# Minibinder variants against dynein light chain roadblock

The target is dynein light chain roadblock, from Euteleostomi.

Target sequence: IIQSHKGVIGTIVVNAEGIPIRTTLDNSTTVQYAGLLHQLSMKAKSTVRDIDPQNDLTFLRIRSKKHEIMVAPDKEYLLIVIQNPSE

Starting minibinder sequence: MSRLERIAERIRRIMESGLSAAEAFRRLAPVLREVLELENGEPVSDEEFERYLARYPGASPEILAIYIEAMLELLQ

Predicted structure:
């Protein structure tokens, strides 16, 4: 169901254990991104909760020179979107 | 056609219609609401939905479409 969209390079859905269950990218790229972004997202979640225990992380956006990576937690899953930064 | 397939087709039509970003976003919002209601198993009030949307400030229609599509895939 996930369709290609303008400016989007790839999408990955990761479960609670950090395992990619859906991807539009090749296996090696998927495993690399899923593992790194799962770890980073867990730290971001704990940081938000440590600052305010009544709060929750809802959206993480990472902009770099070449890409923008967006991570959105949804229940026990992470939606990861990699896109061009000018888009 | 199944309900999930109709929702996916609505997203496709919106994204392929040549709409401005603001108009596409407005048309995707009710689609998001429908999928949230399916995911929760109960209706979502206007106030709950507005609070949900406020969690994603600055999201483009492309990003919103991807979120909805990912939720649909998880419902299958």
């Amino acid at each position: 169901i996930i369709q290609s969209h303008k400016g989007v390079i790839g999408t990955i859905v990761v479960n609670a254990e950090g395992i990619p269950i859906r991807t539009t990218l090749d296996n090696s790229t998927t495993v690399q991104y899923a593992g790194l972004l799962h770890q980073l997202s867990m730290k971001a979640k704990s940081t938000v909760r440590d600052i305010d225990p009544q709060n929750d992380l809802t959206f993480l956006r990472i902009r770099s020179k070449k890409h923008e990576i967006m991570v959105a937690p949804d229940k026990e899953y992470l939606l990861i979107v990699i896109q061009n930064p000018s888009e | 056609m199944s309900r999930l397939e109709r929702i996916a087709e609505r997203i496709r039509r919106i994204m392929e219609s040549g709409l401005s970003a603001a108009e596409a976003f407005r048309r995707l919002a009710p689609v998001l609401r429908e999928v949230l209601e399916l995911e929760n198993g109960e209706p979502v009030s206007d106030e709950e939905f507005e609070r949900y949307l406020a969690r994603y400030p600055g999201a483009s229609p492309e990003i919103l479409a991807i979120y909805i599509e990912a939720m649909l895939e998880l419902l299958q």

All structures and binding outcomes here are computed predictions, not measurements.

## 1. p.Met15Ile

The first replacement, p.Met15Ile, puts a branched side chain in helix 1 of the binder. The starting design has no reliable placement on the target, so Met15 has no assignable partners. Predicted binding stays about the same. The mutant's placement is also uncertain, and the starting sequence remains the working design.

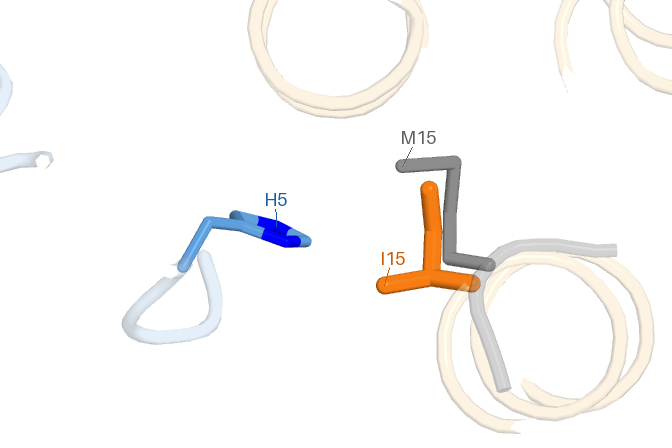
Close-up of p.Met15Ile, with the old side chain in gray, the new one in orange and target His5 in blue. The close-ups each come from a single predicted structure, whose polar contacts are dashed; the text follows the consensus of the predictions, so the two can differ.

## 2. p.Glu39Phe

In helix 2, p.Glu39Phe exchanges an acid, whose contacts are likewise unknown, for an aromatic ring. The mutant is predicted to bind more weakly and is set aside. It still lacks a dependable binding mode, so no contact explains the decline.

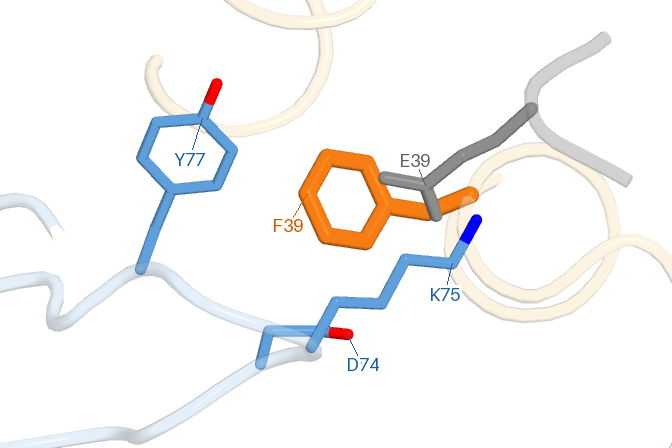
The site of p.Glu39Phe, with target Asp74, Lys75 and Tyr77.

## 3. p.Ala70Leu

The replacement p.Ala70Leu enlarges a small residue in helix 4 that has no defined contacts so far. This mutant is predicted to bind far more tightly. The binder now takes a well-defined position, with Leu70 against Thr11 and Leu79 in the target's strands. Leucine probably fills a largely nonpolar space that a methyl group leaves open, anchoring the helix. The mutant becomes the working design.

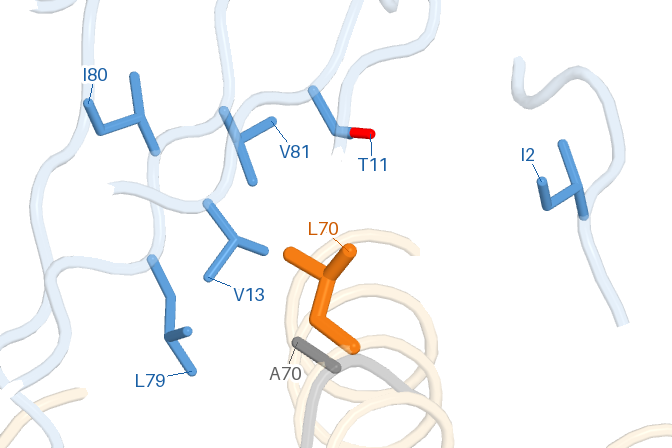
The replacement p.Ala70Leu among target Ile2, Thr11, Val13, Leu79, Ile80 and Val81.

## 4. p.Arg55Leu

Binder Arg55, in helix 3, lies against target Thr58 and hydrogen-bonds to the target backbone at Thr58 and Pro73. With p.Arg55Leu, the binder is predicted to bind more weakly. Leucine touches target Thr58 and Phe59, but its side chain cannot donate hydrogen bonds. Binder Tyr56 also loses target Phe59, while binder Ile66 gains target Val81. The new nonpolar contacts apparently do not repay the lost bonds, and Arg55 stays.

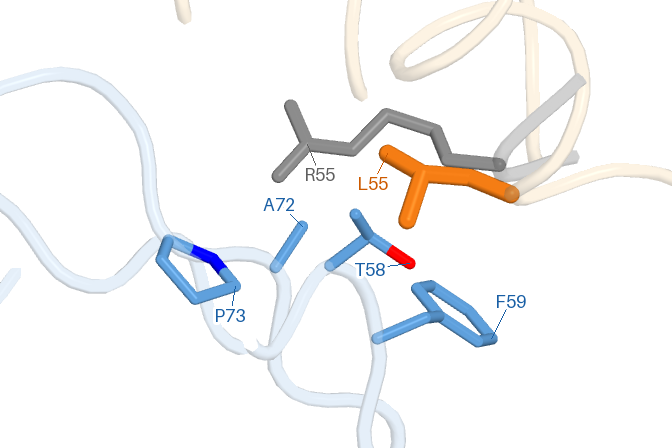
A view of p.Arg55Leu with target Thr58, Phe59, Ala72 and Pro73.

## 5. p.Arg55Phe, p.Ile66Phe and p.Glu73Asp

Here p.Arg55Phe removes the same backbone-binding arginine, while p.Ile66Phe and p.Glu73Asp alter helix 4. Binder Ile66 rests on target His5 and Val8, and binder Glu73 only grazes target Ile1, Ile2 and Arg22. The combination is predicted to bind far more weakly, and it no longer docks in a reliable way. Loss of the arginine's bonds and crowding at position 66 are plausible causes, but the replacements cannot be judged separately. None is kept.

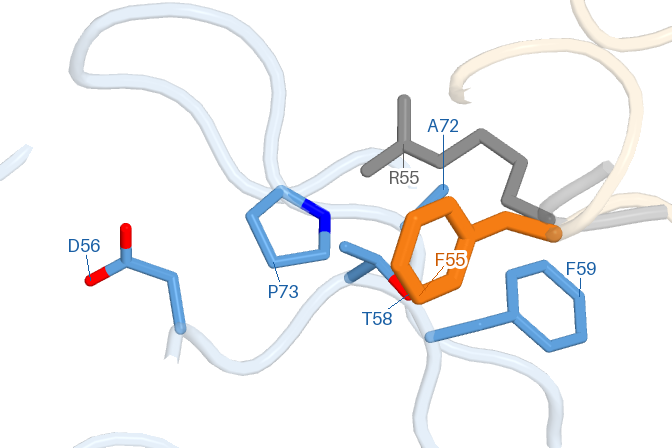
The replacement p.Arg55Phe, with the mutant laid onto the working design's pose beside target Asp56, Thr58, Phe59, Ala72 and Pro73.

## 6. p.Glu39Ile

The replacement p.Glu39Ile returns to helix 2, where the glutamate now leans on target Lys75 and sits near the like charge of target Asp74. The mutant is predicted to bind much more weakly. Its position on the target becomes uncertain, although a possible repulsion is gone. Since phenylalanine also fares poorly here, the site may prefer a polar or acidic side chain beside the lysine. Glu39 is retained.

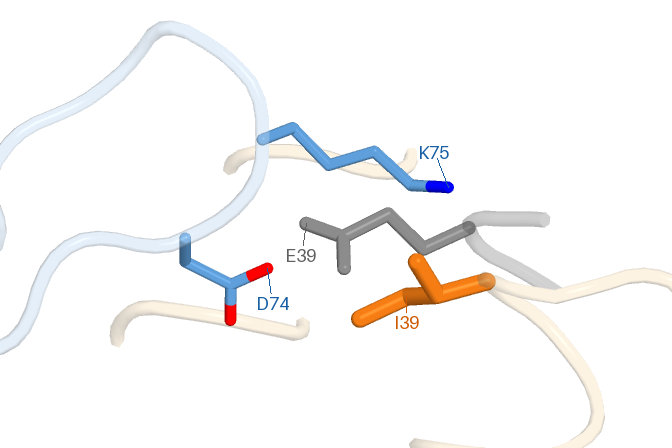
Close-up of p.Glu39Ile with target Asp74 and Lys75.

## 7. p.Leu4Ile, p.Ile63Thr and p.Ile66Ala

This mutant combines p.Leu4Ile in helix 1 with p.Ile63Thr and p.Ile66Ala in helix 4. In the binder, Leu4 has no consistent partner, Ile63 touches target Met70, and Ile66 meets target His5 and Val8. The mutant is predicted to bind more tightly.

Thr63 keeps the contact with target Met70 and adds a hydrogen bond to target Gln83. Ala66 lightly brushes target His5, Thr11 and Val81, and binder Ile4 just reaches target Ile1. Binder Arg12 now meets target Gln3, and binder Glu62 meets target His5 and Lys6. The added bond may help, and a smaller residue at 66 may let the helix settle closer, though neither effect is isolated. All three replacements enter the working design.

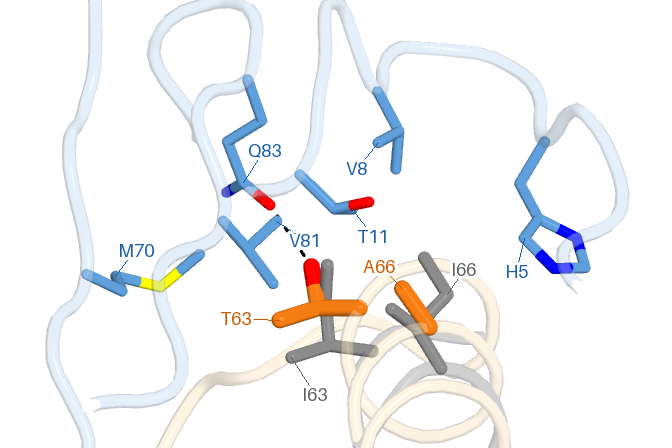
The replacements p.Ile63Thr and p.Ile66Ala, with target His5, Val8, Thr11, Met70, Val81 and Gln83.

## 8. p.Ser60Gly

In the binder loop before helix 4, p.Ser60Gly removes a side chain that makes no lasting contact with the target. Predicted binding is essentially unchanged. Glycine finds no steady partner either, which fits a position outside the interface. The working design keeps Ser60.

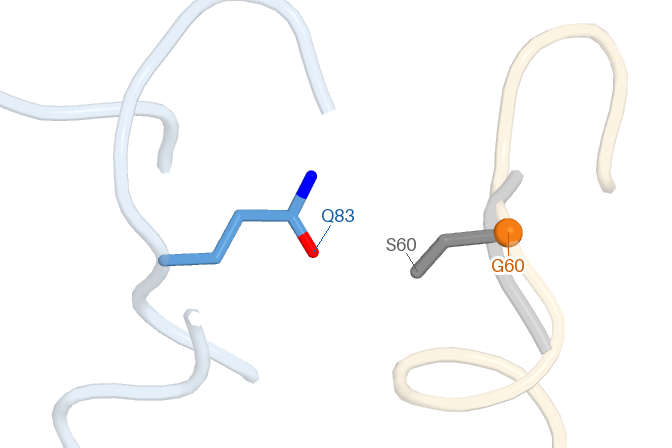
The site of p.Ser60Gly, with target Gln83.

## 9. p.Leu70Phe

Binder Leu70 now nestles among target Ile2, Thr11, Val13 and Leu79, and p.Leu70Phe puts an aromatic ring in its place. The result is predicted to bind far more weakly. No trustworthy arrangement of the complex remains, suggesting that the broad, rigid ring does not fit where leucine does. Leu70 stays.

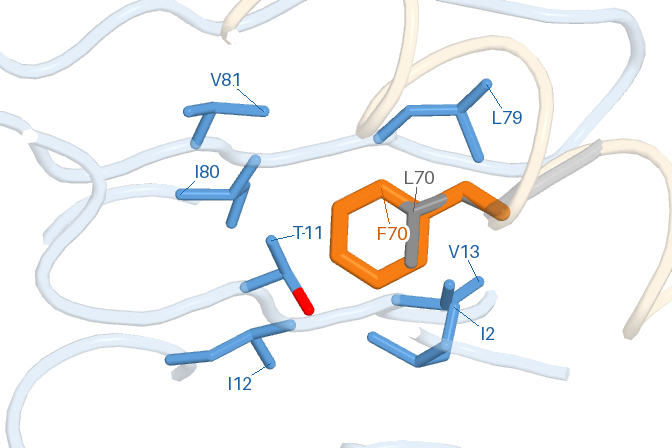
The p.Leu70Phe mutant laid onto the working design's pose, with target residues including Ile2, Thr11, Val13 and Leu79.

## 10. p.Tyr67Val, p.Glu69Met and p.Glu73Asp

Helix 4 receives p.Tyr67Val, p.Glu69Met and p.Glu73Asp together. Tyr67 covers target Phe59, Met70, Ala72, Leu79 and Val81 and hydrogen-bonds to the Met70 backbone. Binder Glu69 lies along target Ile1, Ile2, Gln3 and His5, bonding to His5 and the Gln3 backbone. Binder Glu73 touches target Ile1 and Ile2, bonds to the Ile1 backbone and forms a salt bridge with target Arg22.

This mutant is predicted to bind much more weakly and is dropped. Val67 only skims the target's strands, Met69 has no stable partner, and Asp73 holds only target Arg22. Binder Arg12, Ala65 and Leu70 lose target Gln3, His5 and Ile2, respectively. The cost probably reflects lost contact with both the strands and the target's N-terminal segment.

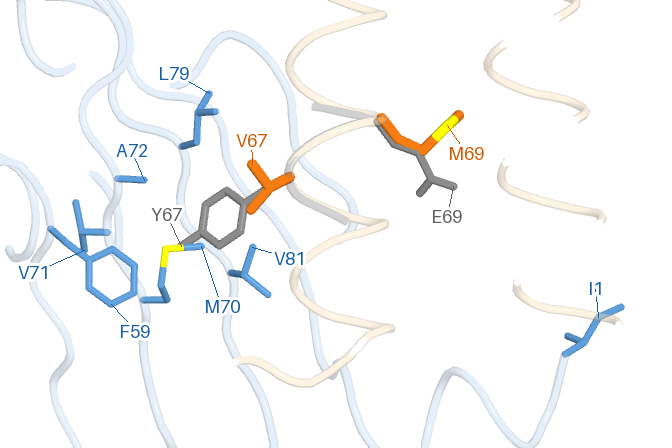
The replacements p.Tyr67Val and p.Glu69Met, with target residues including Ile1, Phe59, Met70, Leu79 and Val81.

## 11. p.Pro57Val

The replacement p.Pro57Val falls in the binder loop after helix 3, where the proline's backbone hydrogen-bonds to target Arg61. With valine, the binder is predicted to bind more tightly. Val57 itself makes only a glancing contact with that arginine. Elsewhere, binder Tyr67 gains a hydrogen bond to the backbone of target Leu79, and binder Glu69 loses target Ile1. The local contacts do not explain the gain, but freeing the loop from proline's constraint may let helix 4 sit better. Val57 joins the working design.

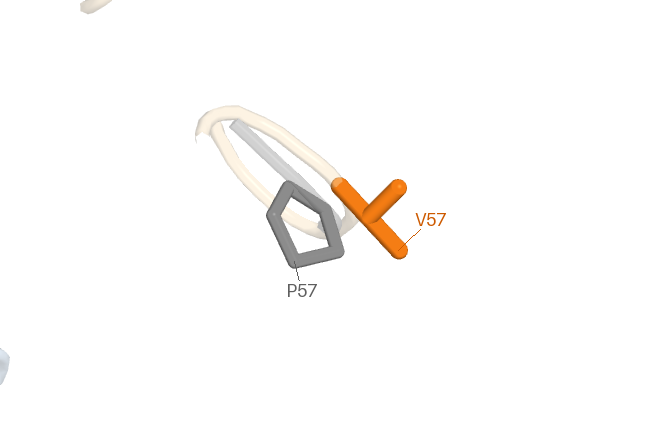
Close-up of p.Pro57Val, with no target residue near enough to be drawn.

## 12. p.Arg12Tyr, p.Glu62Trp and p.Leu70Ile

This mutant carries p.Arg12Tyr in helix 1 with p.Glu62Trp and p.Leu70Ile in helix 4. The arginine touches target Gln3, the glutamate touches target His5 and Lys6, and the leucine sits among target Ile2, Thr11, Val13 and Leu79. Predicted binding is far weaker.

Tyr12 shifts to target Ile2, binder Trp62 keeps the glutamate's partners, and Ile70 reaches only target Thr11 and Leu79. Binder Ala65 loses target His5, while binder Glu69 loses target Ile2 and its bond to the Gln3 backbone. Isoleucine branches nearer the backbone and may fill the site less well, but the aromatic replacements could share the blame. The working design is unchanged.

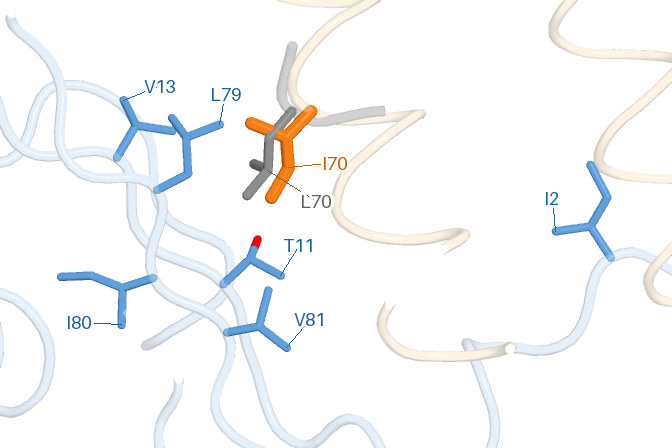
A view of p.Leu70Ile with target Ile2, Thr11, Val13, Leu79, Ile80 and Val81.

## 13. p.Leu70Arg

With p.Leu70Arg, a long, charged side chain replaces the leucine that contacts target Ile2, Thr11, Val13 and Leu79. The mutant is predicted to bind far more weakly. Arginine reaches the same residues and even hydrogen-bonds to target Thr11. Binder Thr63 gains target Val81, and binder Glu69 loses target Ile2. Burying a charge in nonpolar surroundings likely costs more than the hydrogen bond returns, so leucine is kept.

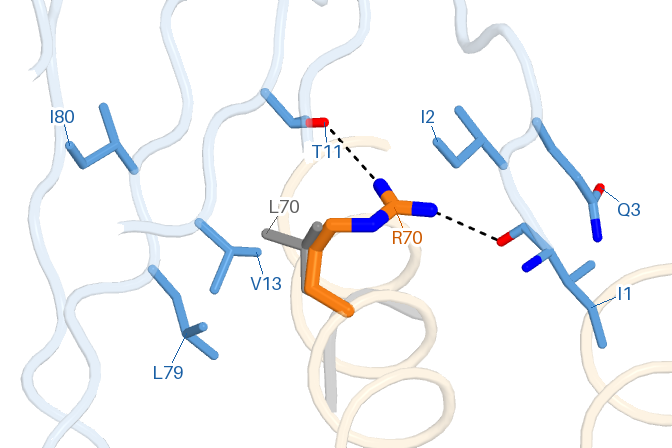
The site of p.Leu70Arg, with target residues including Ile2, Thr11, Val13 and Leu79.

## 14. p.Tyr56His, p.Thr63Ile and p.Leu70Ala

Here p.Tyr56His in helix 3 accompanies two returns to starting residues, p.Thr63Ile and p.Leu70Ala. The tyrosine rests on target Phe59, the threonine touches target Met70 and bonds to Gln83, and the leucine fills its nonpolar site. Together they give a mutant predicted to bind much more weakly.

His56 still meets target Phe59, binder Ile63 touches target Met70 and Gln83 without the hydrogen bond, and binder Ala70 reaches only target Leu79. Binder Arg55 loses its bonds to the target backbone and binder Tyr67 loses target Phe59, although binder Ala66 gains target Val81. Mutant 3 points to the missing leucine as a likely major cause. Nothing is carried forward.

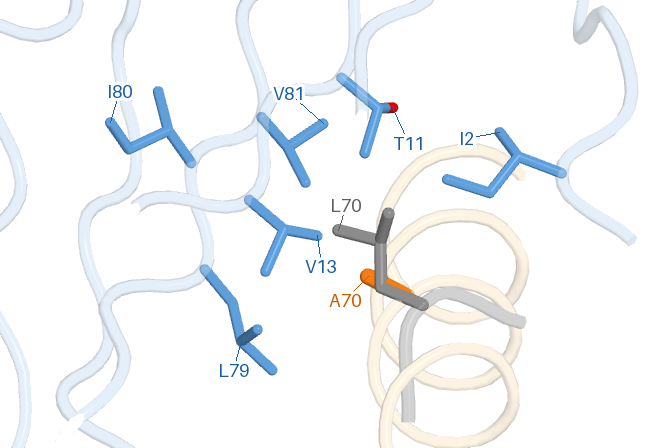
Close-up of p.Leu70Ala with target Ile2, Thr11, Val13, Leu79, Ile80 and Val81.

## 15. p.Arg12Pro, p.Tyr67Phe and p.Leu74Tyr

The replacements are p.Arg12Pro, p.Tyr67Phe and p.Leu74Tyr. The arginine contacts target Gln3, the tyrosine lies across the strands and bonds to the backbone of target Met70 and Leu79, and the leucine, in helix 4, meets target Val13 and Tyr77. This set is predicted to bind far more weakly and is not adopted.

Pro12 still touches target Gln3, and binder Phe67 keeps the ring contacts but loses the hydrogen bonds. Binder Tyr74 bonds to target Asp74 and lies against target Tyr77 and Leu79, leaving Val13. Binder Ala66 gains target Val81. The missing hydroxyl at 67, a proline straining helix 1 and extra bulk at 74 could each contribute.

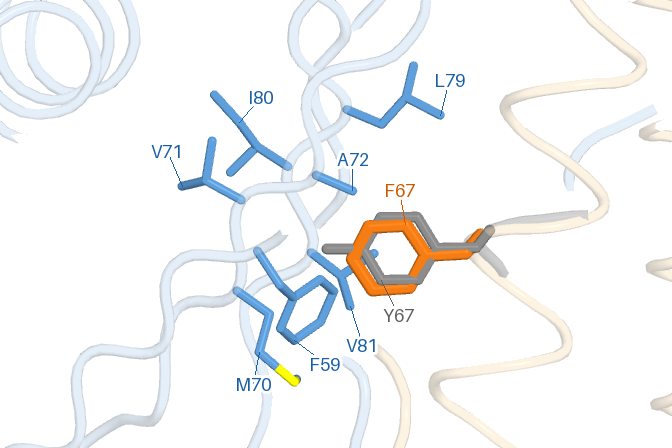
The replacement p.Tyr67Phe, with target residues including Phe59, Met70, Ala72, Leu79 and Val81.

## 16. p.Glu69Ala

Binder Glu69 lies against target Ile2 and Gln3 and hydrogen-bonds to target His5 and the Gln3 backbone. Trimmed by p.Glu69Ala, the binder is predicted to bind far more weakly. Alanine only brushes target Ile2. Binder Arg12 also loses target Gln3, and binder Glu73 loses both its contact and its hydrogen bond with target Ile1. The glutamate appears to hold the target's N-terminal segment in place for its neighbors, and it is retained.

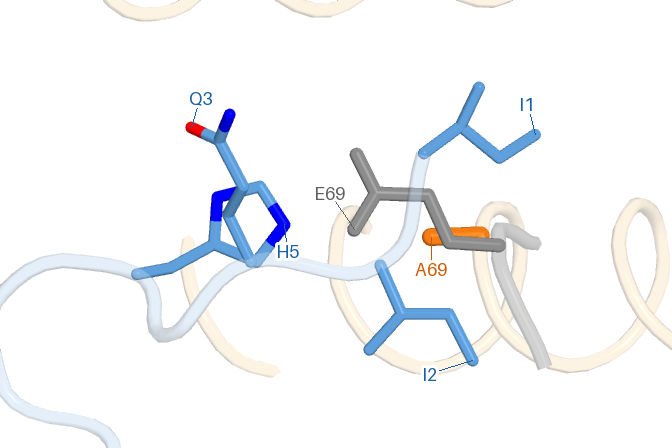
A view of p.Glu69Ala with target Ile1, Ile2, Gln3 and His5.

## 17. p.Asn40Asp, p.Ala66Leu and p.Leu74Ala

This mutant joins p.Asn40Asp in helix 2 to p.Ala66Leu and p.Leu74Ala in helix 4. The asparagine grazes target Lys75, the alanine lightly meets target His5, Thr11 and Val81, and the leucine rests on target Val13 and Tyr77. Much weaker binding is predicted, and the binder can no longer be placed reliably. Crowding at 66, lost nonpolar contact at 74 or the added charge at 40 may be responsible. All three replacements are discarded.

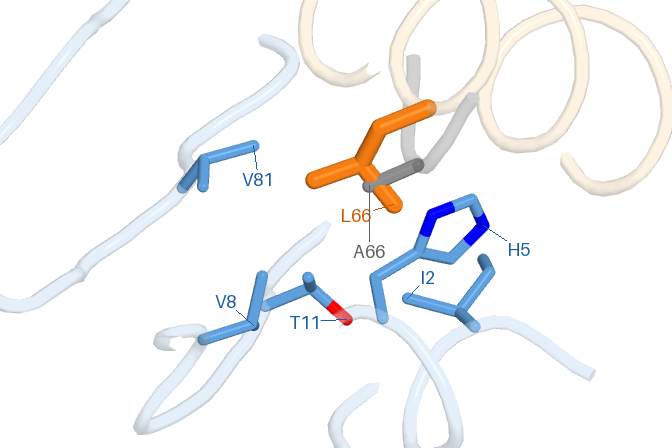
The site of p.Ala66Leu, with target Ile2, His5, Val8, Thr11 and Val81.

## 18. p.Tyr67Ala

On its own, p.Tyr67Ala removes the ring that spans target Phe59, Met70, Ala72, Leu79 and Val81, along with its backbone-binding hydroxyl. The mutant is predicted to bind more weakly. Alanine keeps only faint contact with target Met70, Leu79 and Val81. Binder Tyr52 gains a hydrogen bond to target Asp74, and binder Thr63 and Ala66 close on target Val81, which may partly offset the lost ring. Tyr67 stays.

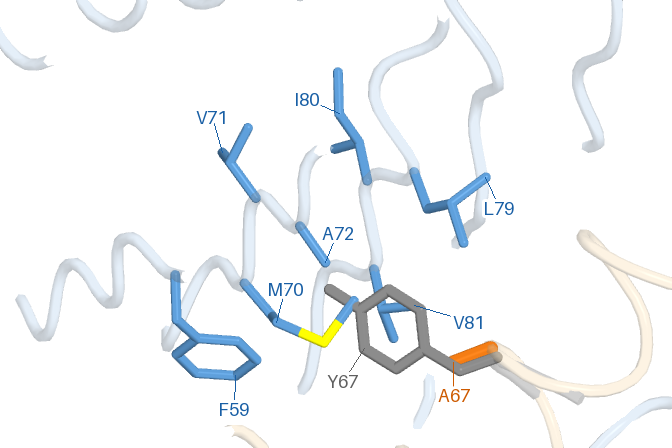
Close-up of p.Tyr67Ala, with target residues including Phe59, Met70, Ala72, Leu79 and Val81.

## 19. p.Glu69Asp

The replacement p.Glu69Asp shortens the acid that touches target Ile2 and Gln3 and bonds to target His5 and the Gln3 backbone. The shorter version is predicted to bind more weakly. Aspartate preserves those interactions, but binder Leu70 loses target Ile2 and binder Glu73 no longer rests against target Ile1, while binder Ala66 gains target Val8 and Val81. Keeping the bonds with less reach probably shifts the surrounding fit, at a smaller cost than alanine incurs. Glu69 remains.

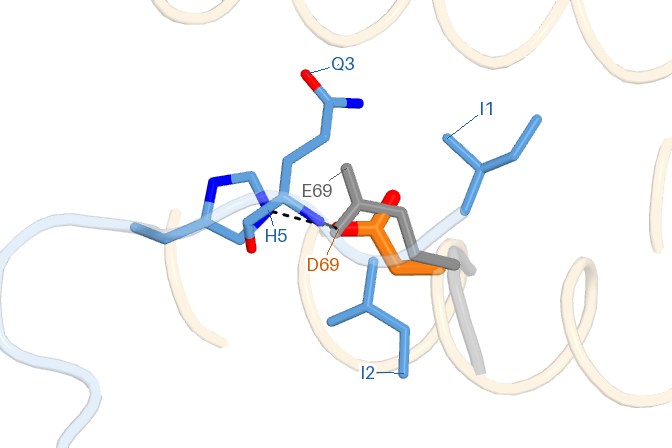
The replacement p.Glu69Asp beside target Ile1, Ile2, Gln3 and His5.

## The best design and what the target wants

The best design overall is mutant 11, which carries p.Leu4Ile, p.Pro57Val, p.Ile63Thr, p.Ile66Ala and p.Ala70Leu. It is predicted to bind far more tightly than the starting design, with a confidently modelled interface.

Final sequence: MSRIERIAERIRRIMESGLSAAEAFRRLAPVLREVLELENGEPVSDEEFERYLARYVGASPETLAAYIELMLELLQ

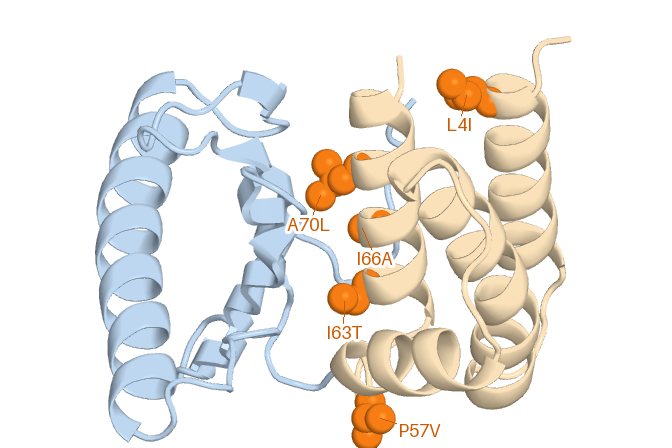
The whole final complex, with the target in pale blue, the binder in pale orange and side chains that differ from the start as orange spheres.

The predictions favor a binder whose helix 4 lays a closely fitted nonpolar face on the target's strands. Leucine at position 70, against target Ile2, Thr11, Val13 and Leu79, is the clearest preference: alanine, phenylalanine and arginine all fare far worse. Tyrosine at 67 offers both a broad ring and a hydroxyl for the target backbone. Leucine at 74 extends the face to target Val13 and Tyr77, though it is never varied alone.

Around this core, the predictions favor polar side chains with enough reach. Glutamate at 69 engages target Gln3 and His5 and outperforms aspartate and alanine. Arginine at 55 bonds to the target backbone at Thr58 and Pro73, and glutamate at 39 sits beside target Lys75. In the binder loop, valine is preferred to proline at 57. Support for glutamate at 73 near target Arg22, threonine at 63 near target Gln83 and a small residue at 66 comes only from combined replacements.

The predictions disfavor changing the size or charge of the residue at 70, removing the ring at 67, shortening the acid at 69, and placing hydrophobic residues at 39 or 55.